The binder covered a surface of the anaerobic ribonucleoside-triphosphate reductase-activating protein made mostly of loops, with a few strand residues among them. Loops near the target's N-terminus presented aromatic and aliphatic side chains flanked by lysines, while loops toward its C-terminus mixed leucine and phenylalanine with asparagine and basic residues. All structures and changes in binding described here were computed, and none was checked by experiment.

Target sequence: MNYAEIKKFDIANAPKVCCTIFFSGCTHNCKGCFNKEVQNFNYGKEFSNEVMNYFISKASHKQIKNICILGGEPFQQEIDIMINFLERLKIEVKKPIWVWTGYLYEELLKDRNKNRLLKYIDVLIDGRFELDKKDLNLRFRGSSNQRIIDVQKSLKQNKIIEFLY

The starting design was a 66-residue minibinder with three helices and a long loop between the second and third.

Starting sequence: SDNMTNEELIEFLKKEFERLEKIVESEEFLKFYYPGKGFPYPPLSEADEPFKVYKENFEEVVKQLQ

Predicted structure:
């Protein structure tokens, strides 16, 4: 699996200073997507163990408050590599993990493999961009159908709990 | 450890903010703000709205670092 970019001190995606990674590859085929390069799973560089160690090192800096995982589609990456990565982040970095997805939370719950990632995620921004619900004043998302979910509370209570930021 | 102080991080973020403010009316800002979100970014004529949100994030982060 490949990554397109790693950003240190990112403030565009979350309310705090983030260490951010953009994975490559997405099959959602959203109408009007201008980031067509990132749809290609072969775009960018290999997400090797060396790159994983680098990211963990940068995410561990005291100035970083959140970890942000974006890209094409994080839930379409190699599952065992993603589990290992998320697990290392939880053990070695111990900071909130924010993930963006074009899937719905309900879809992820029903998918036997994708469900396995949810236990490592603190905040999920779910849903595809919908032009008829576009609202550019929204934080962290582009359309009002998209949700900001407290994943761990939602799993515990077996219902969607909104993350309050 | 990287020994960047909160004051040094604020200075870095201010320089980045000033750079982005100068390019709000360009695709470069939209590509910076929307990369990897999986969203189509808006036309240039609507770039002020995303910049307003970015500015609010910036102000919130600077306040937290002070």

Each mutant was built on and compared with the template, meaning the best design up to that point.

P40→M replaced a proline in the binder's long loop that rested against target G32 and F129. The edit was predicted to be harmless but brought no gain, so the template stood. Methionine kept those partners and also reached target K134, an extension that apparently added little.

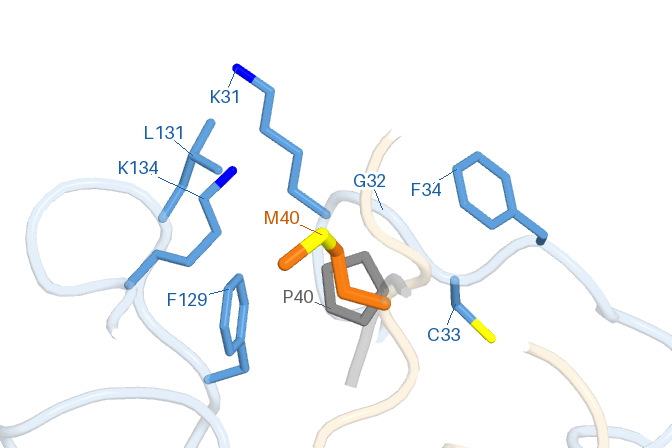
P40→M near target G32, F129 and K134, with the old side chain gray, the new one orange and target residues blue. Throughout, dashed lines are the polar contacts of just the one model drawn; a bond that most other predictions lack is treated as absent in the text.

M4→H/Y54→I/V61→Q altered the binder's N-terminal loop and third helix. M4 had touched target F9 and hydrogen-bonded through its backbone to Q63, Y54 had covered target I11 and A12, and V61 had met target I11, K16 and V17. The combination was predicted to be very harmful. The mutant could not be placed reliably on the target. Disturbing several nonpolar contacts together may have been responsible, but no edit could be singled out.

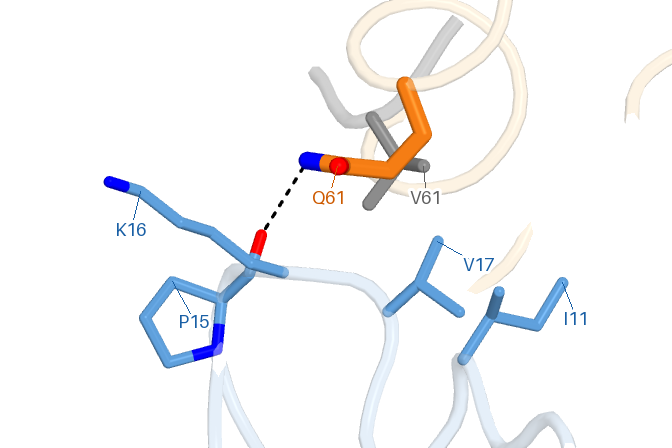
V61→Q beside target I11, P15, K16 and V17.

T5→Y put an aromatic ring in the N-terminal loop, where threonine had only grazed target Q63. This mutant was predicted to be harmful. Its position on the target was uncertain, so contacts offered no explanation.

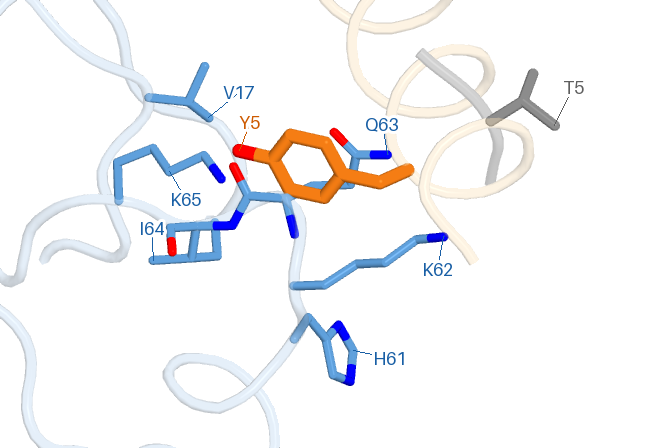
T5→Y, overlaid on the earlier design's pose, near target H61, K62 and Q63.

N57→L removed a third-helix asparagine that hydrogen-bonded to target R139 and the backbone of target I11. Predicted to be very helpful, it became the template. Leucine lay against target A12, R139 and F140. Elsewhere, binder E56 gained a salt bridge to target R139, and binder L9 and Y33 reached target V17 and A12, respectively. In this background, nonpolar packing and leucine's preference for helices may have outweighed the lost hydrogen bonds.

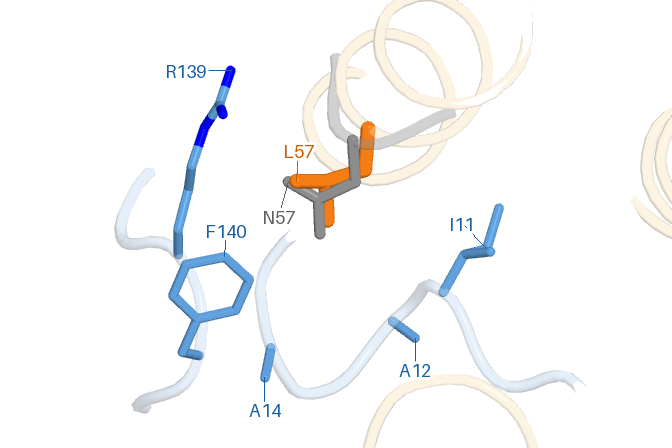
N57→L among target I11, A12, R139 and F140.

In F32→M/P42→V/E60→L, the old residues had supplied a backbone hydrogen bond from the second helix to target K7, a loop contact with target L136 and a third-helix salt bridge to target R139, respectively. The set was predicted to be strongly harmful. M32 scarcely reached target K7, V42 stayed on target L136, and L60 turned to target P15, while binder Y41 lost target F34. Giving up the charge pair with arginine was a plausible cost, though it was not tested alone.

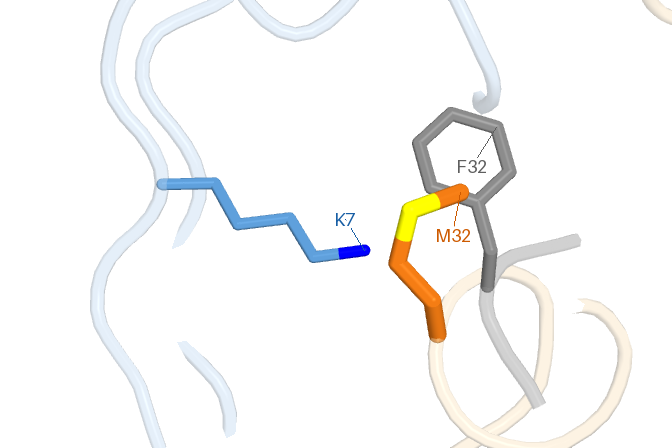
F32→M next to target K7.

Y33→N shortened a second-helix residue that leaned on target A12, and was predicted to be harmful. Asparagine hydrogen-bonded to target K7 instead. Binder K31 and F32 found new partners, but binder P35 left target F22, and binder K37 left target A12 and F140. A short polar side chain here may have unsettled the adjoining loop.

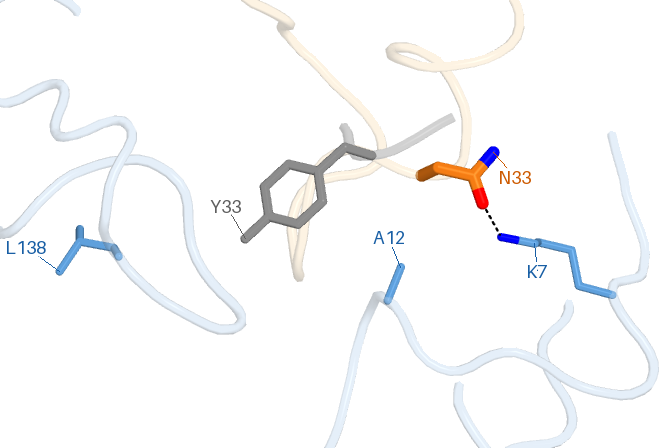
Y33→N with target K7, A12 and L138.

P35→K/F39→V/Y41→L reworked the long loop, where P35 had met target F22, F39 had brushed target F129 and Y41 had rested on target F34. Together the edits were predicted to be helpful, and all three were carried forward. K35 kept the contact with target F22 and formed a salt bridge to target E5, V39 settled against target F129 and G142, and L41 stayed on target F34. Lysine may have suited its site by offering a hydrocarbon stem to the ring and a positive tip to the acid, but the credit belonged to the set.

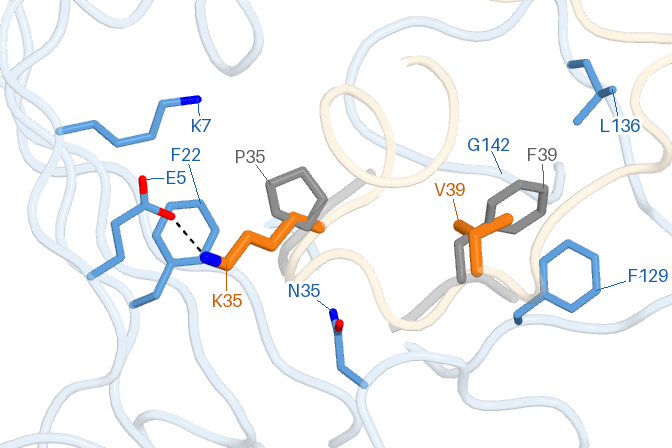
F39→V and P35→K with target E5, F22, F129 and G142.

L57→N restored the original asparagine where leucine now touched target P15, R139 and F140. The reversal was predicted to be harmless, and the template kept leucine. Asparagine hydrogen-bonded to target R139 and the backbones of target I11 and A14, while binder E56 lost its salt bridge. These bonds may have compensated for the packing, which suggested that leucine's earlier advantage depended on the surrounding design.

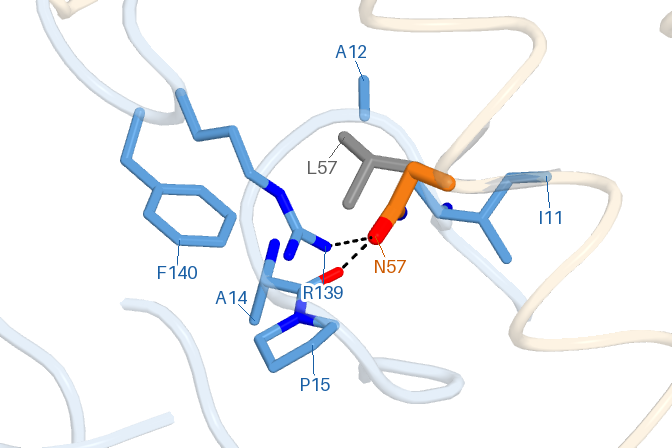
L57→N among target I11, A14, P15, R139 and F140.

F58→E introduced an acid into the third helix, where phenylalanine had sat against target I11. It was predicted to be severely harmful. No dependable bound arrangement emerged. A carboxylate is costly to strip of water, and was probably a poor substitute for a ring beside isoleucine.

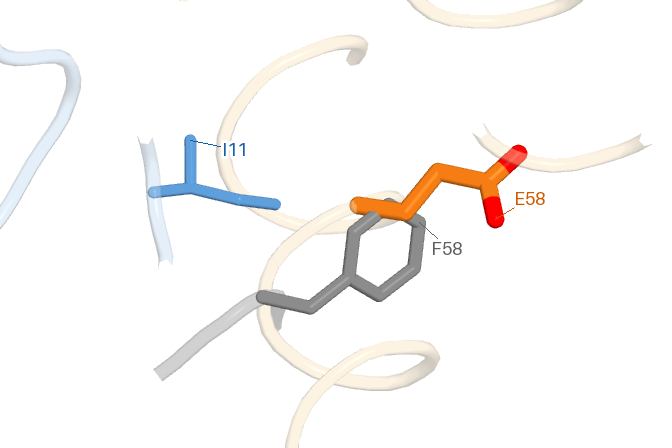
F58→E beside target I11.

Y34→A/P40→A/E60→Q changed a second-helix tyrosine that skimmed target L136, the loop proline on target G32 and F129, and the glutamate paired with target R139. This mutant was predicted to be very harmful. A34 touched target F34, A40 kept proline's partners and added a backbone hydrogen bond to target G32, and Q60 held target R139 by a hydrogen bond alone. Binder K37 lost target N13 and F140. The missing charge or a looser loop could have contributed, but their effects were not separated.

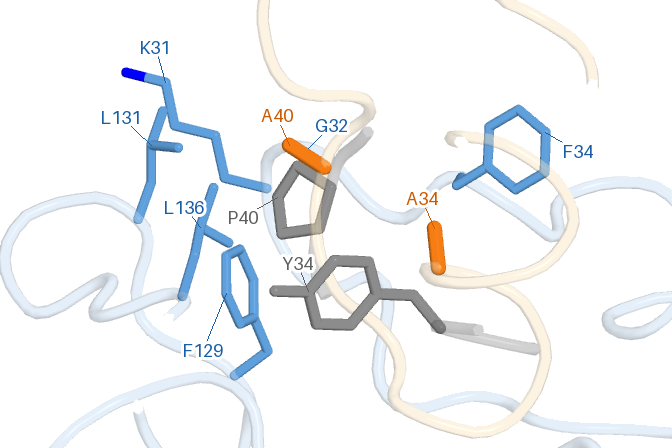
P40→A and Y34→A near target G32, F34, F129 and L136.

F32→Y/K35→M/G36→N fell where the second helix ran into the loop. F32 had touched target A12, K35 had engaged target E5 and F22, and G36 had lain lightly against target F22, N35, L70, G71 and W100. The edits were predicted to be highly harmful. Y32 made only glancing contact with target K7, M35 kept target F22 without the salt bridge, and N36 pressed against target N13 and F22. Losing the charge may have mattered, as may replacing a flexible glycine in close surroundings.

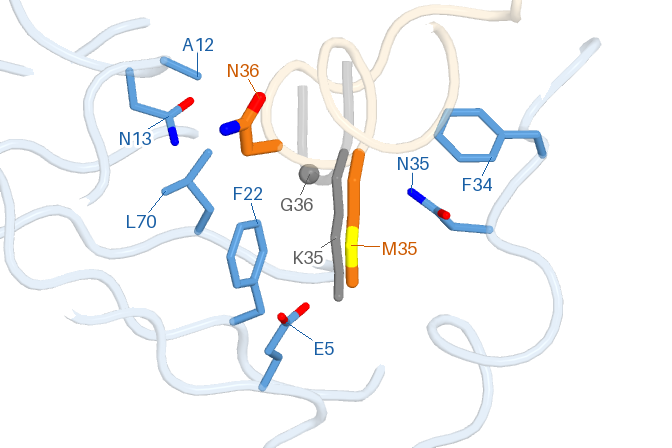
G36→N and K35→M with target E5, N13, F22 and L70.

V61→A trimmed a third-helix side chain in contact with target I11 and K16. The edit was predicted to be helpful and entered the template. Alanine kept both partners. Binder Q64 gained contact with target K16 and moved its hydrogen bond from the backbone of target P15 to that of V17. Binder K37 bonded to the backbone of target A12, although binder L57 lost some packing. A small, helix-favoring residue probably let this end of the helix seat more comfortably.

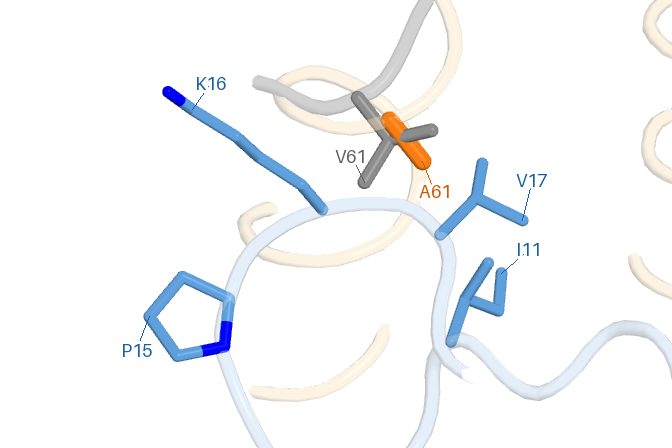
V61→A beside target I11, P15, K16 and V17.

F58→L exchanged the ring on target I11 for a branched aliphatic group. It was predicted to be harmless, leaving the template unchanged. Leucine still met target I11. Set beside the glutamate mutant, this suggested that the position needed nonpolar character more than aromaticity.

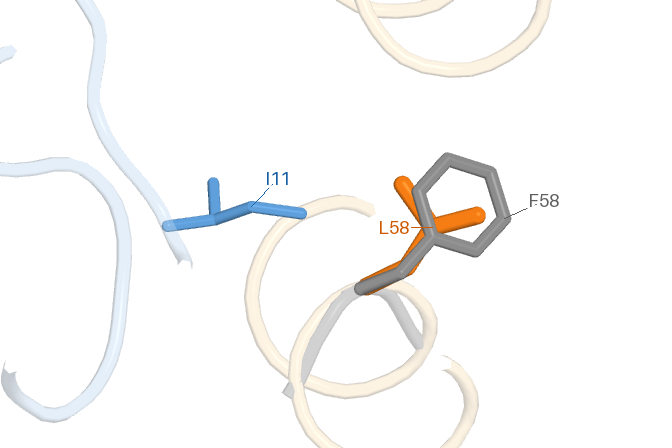
F58→L beside target I11.

N3→S altered an N-terminal loop residue in marginal contact with target H61. Predicted to be harmless, it offered no advantage and was not retained. Serine remained just as peripheral, which probably explained the indifference, although binder M4 slipped off target F9.

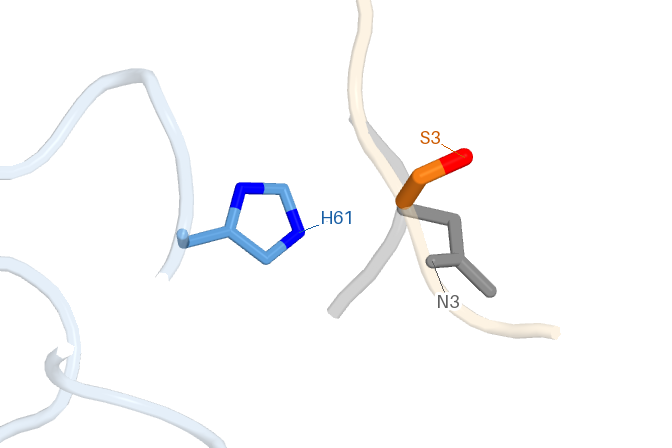
N3→S near target H61.

V39→F returned phenylalanine to the loop position facing target F129 and G142. The change was predicted to be harmless, and valine stayed in the template. The ring touched the same target residues. This implied that the earlier loop gain owed more to K35, L41 or their combination than to valine.

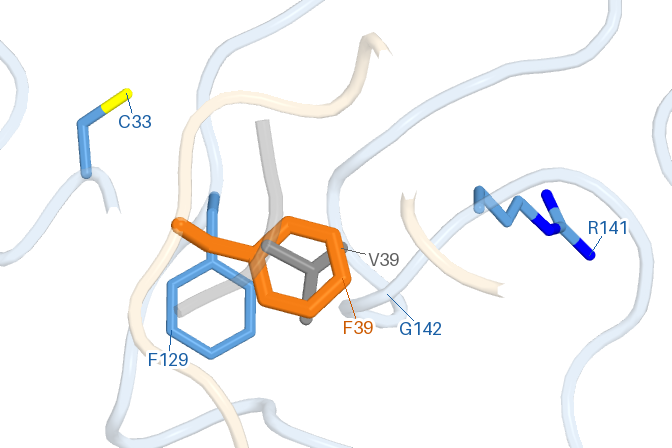
V39→F with target F129, R141 and G142.

Y33→M replaced a second-helix tyrosine that by now only brushed target A12 and L138. This edit was predicted to be harmless and was not carried forward. Methionine made no lasting contact with the target. Since asparagine had fared worse, albeit in an earlier template, a larger and less polar side chain may have mattered more for local structure than for any direct contact.

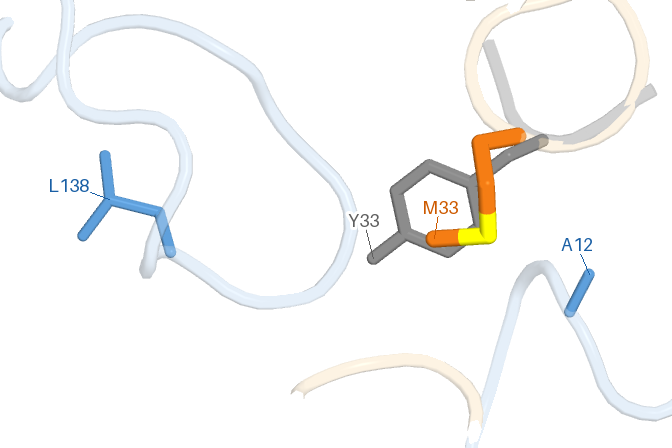
Y33→M near target A12 and L138.

S1→F/K35→V/E46→Y involved three loop positions. S1 had no consistent partner, K35 had engaged target E5 and F22, and E46 had paired with target K134 while touching target L136. The combination was predicted to be harmful. F1 reached target K8 and F9, V35 kept target F22, and Y46 hardly met target L136. The salt bridges to target E5 and K134 were gone, and the new terminal packing presumably failed to make up for them.

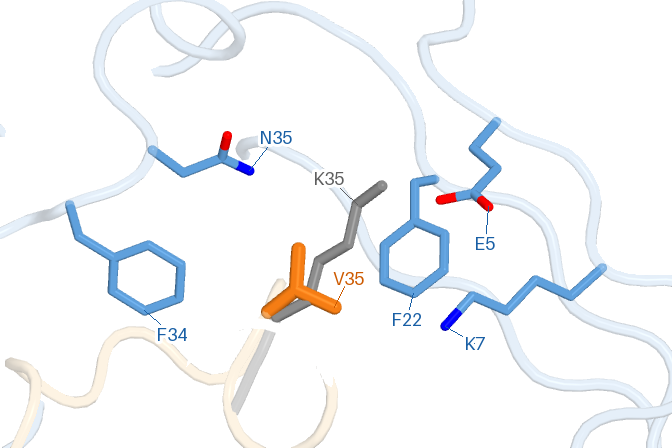
K35→V near target E5, K7 and F22.

L65→W enlarged a residue at the end of the third helix that lay against target V17 and Q63. The enlargement was predicted to be harmful. Tryptophan kept only target V17, and neighboring binder Q64 lost its packing and hydrogen bond with that residue. The bulky ring may have pushed the helix end out of place.

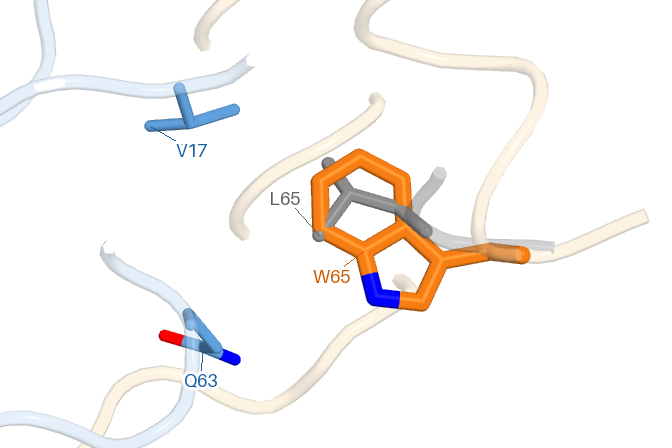
L65→W beside target V17 and Q63.

The best design overall carried P35→K/F39→V/Y41→L/N57→L/V61→A. It was predicted to bind far better than the starting design, and its interface was modelled with confidence.

Final sequence: SDNMTNEELIEFLKKEFERLEKIVESEEFLKFYYKGKGVPLPPLSEADEPFKVYKELFEEAVKQLQ

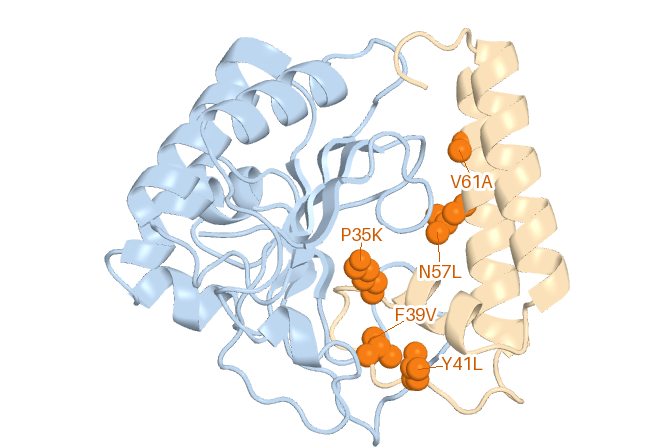
The whole final complex, with the target pale blue, the binder pale orange and side chains that differ from the start as orange spheres.

The predictions favored a binder whose third helix laid nonpolar side chains of suitable size along target I11, A12 and V17. On the binder, that meant phenylalanine or leucine at 58, alanine over valine at 61 and leucine over tryptophan at 65, alongside Y54, which was never edited alone. Near target R139, leucine at binder position 57 was favored at first, though asparagine matched it later. In the long loop, the preferred design placed binder K35 by target E5 and F22, a nonpolar residue at 39 by target F129, and leucine at 41 on target F34. Binder positions 3, 33 and 40 tolerated serine, methionine and methionine, respectively.

The clearest things to avoid in the binder were an acid at 58, tryptophan at 65, asparagine at 33 and tyrosine at 5. The predictions also favored keeping binder G36 and the salt bridges from binder K35, E46 and E60 to target E5, K134 and R139. Every mutant that gave up one of these fared worse, although each carried other edits too.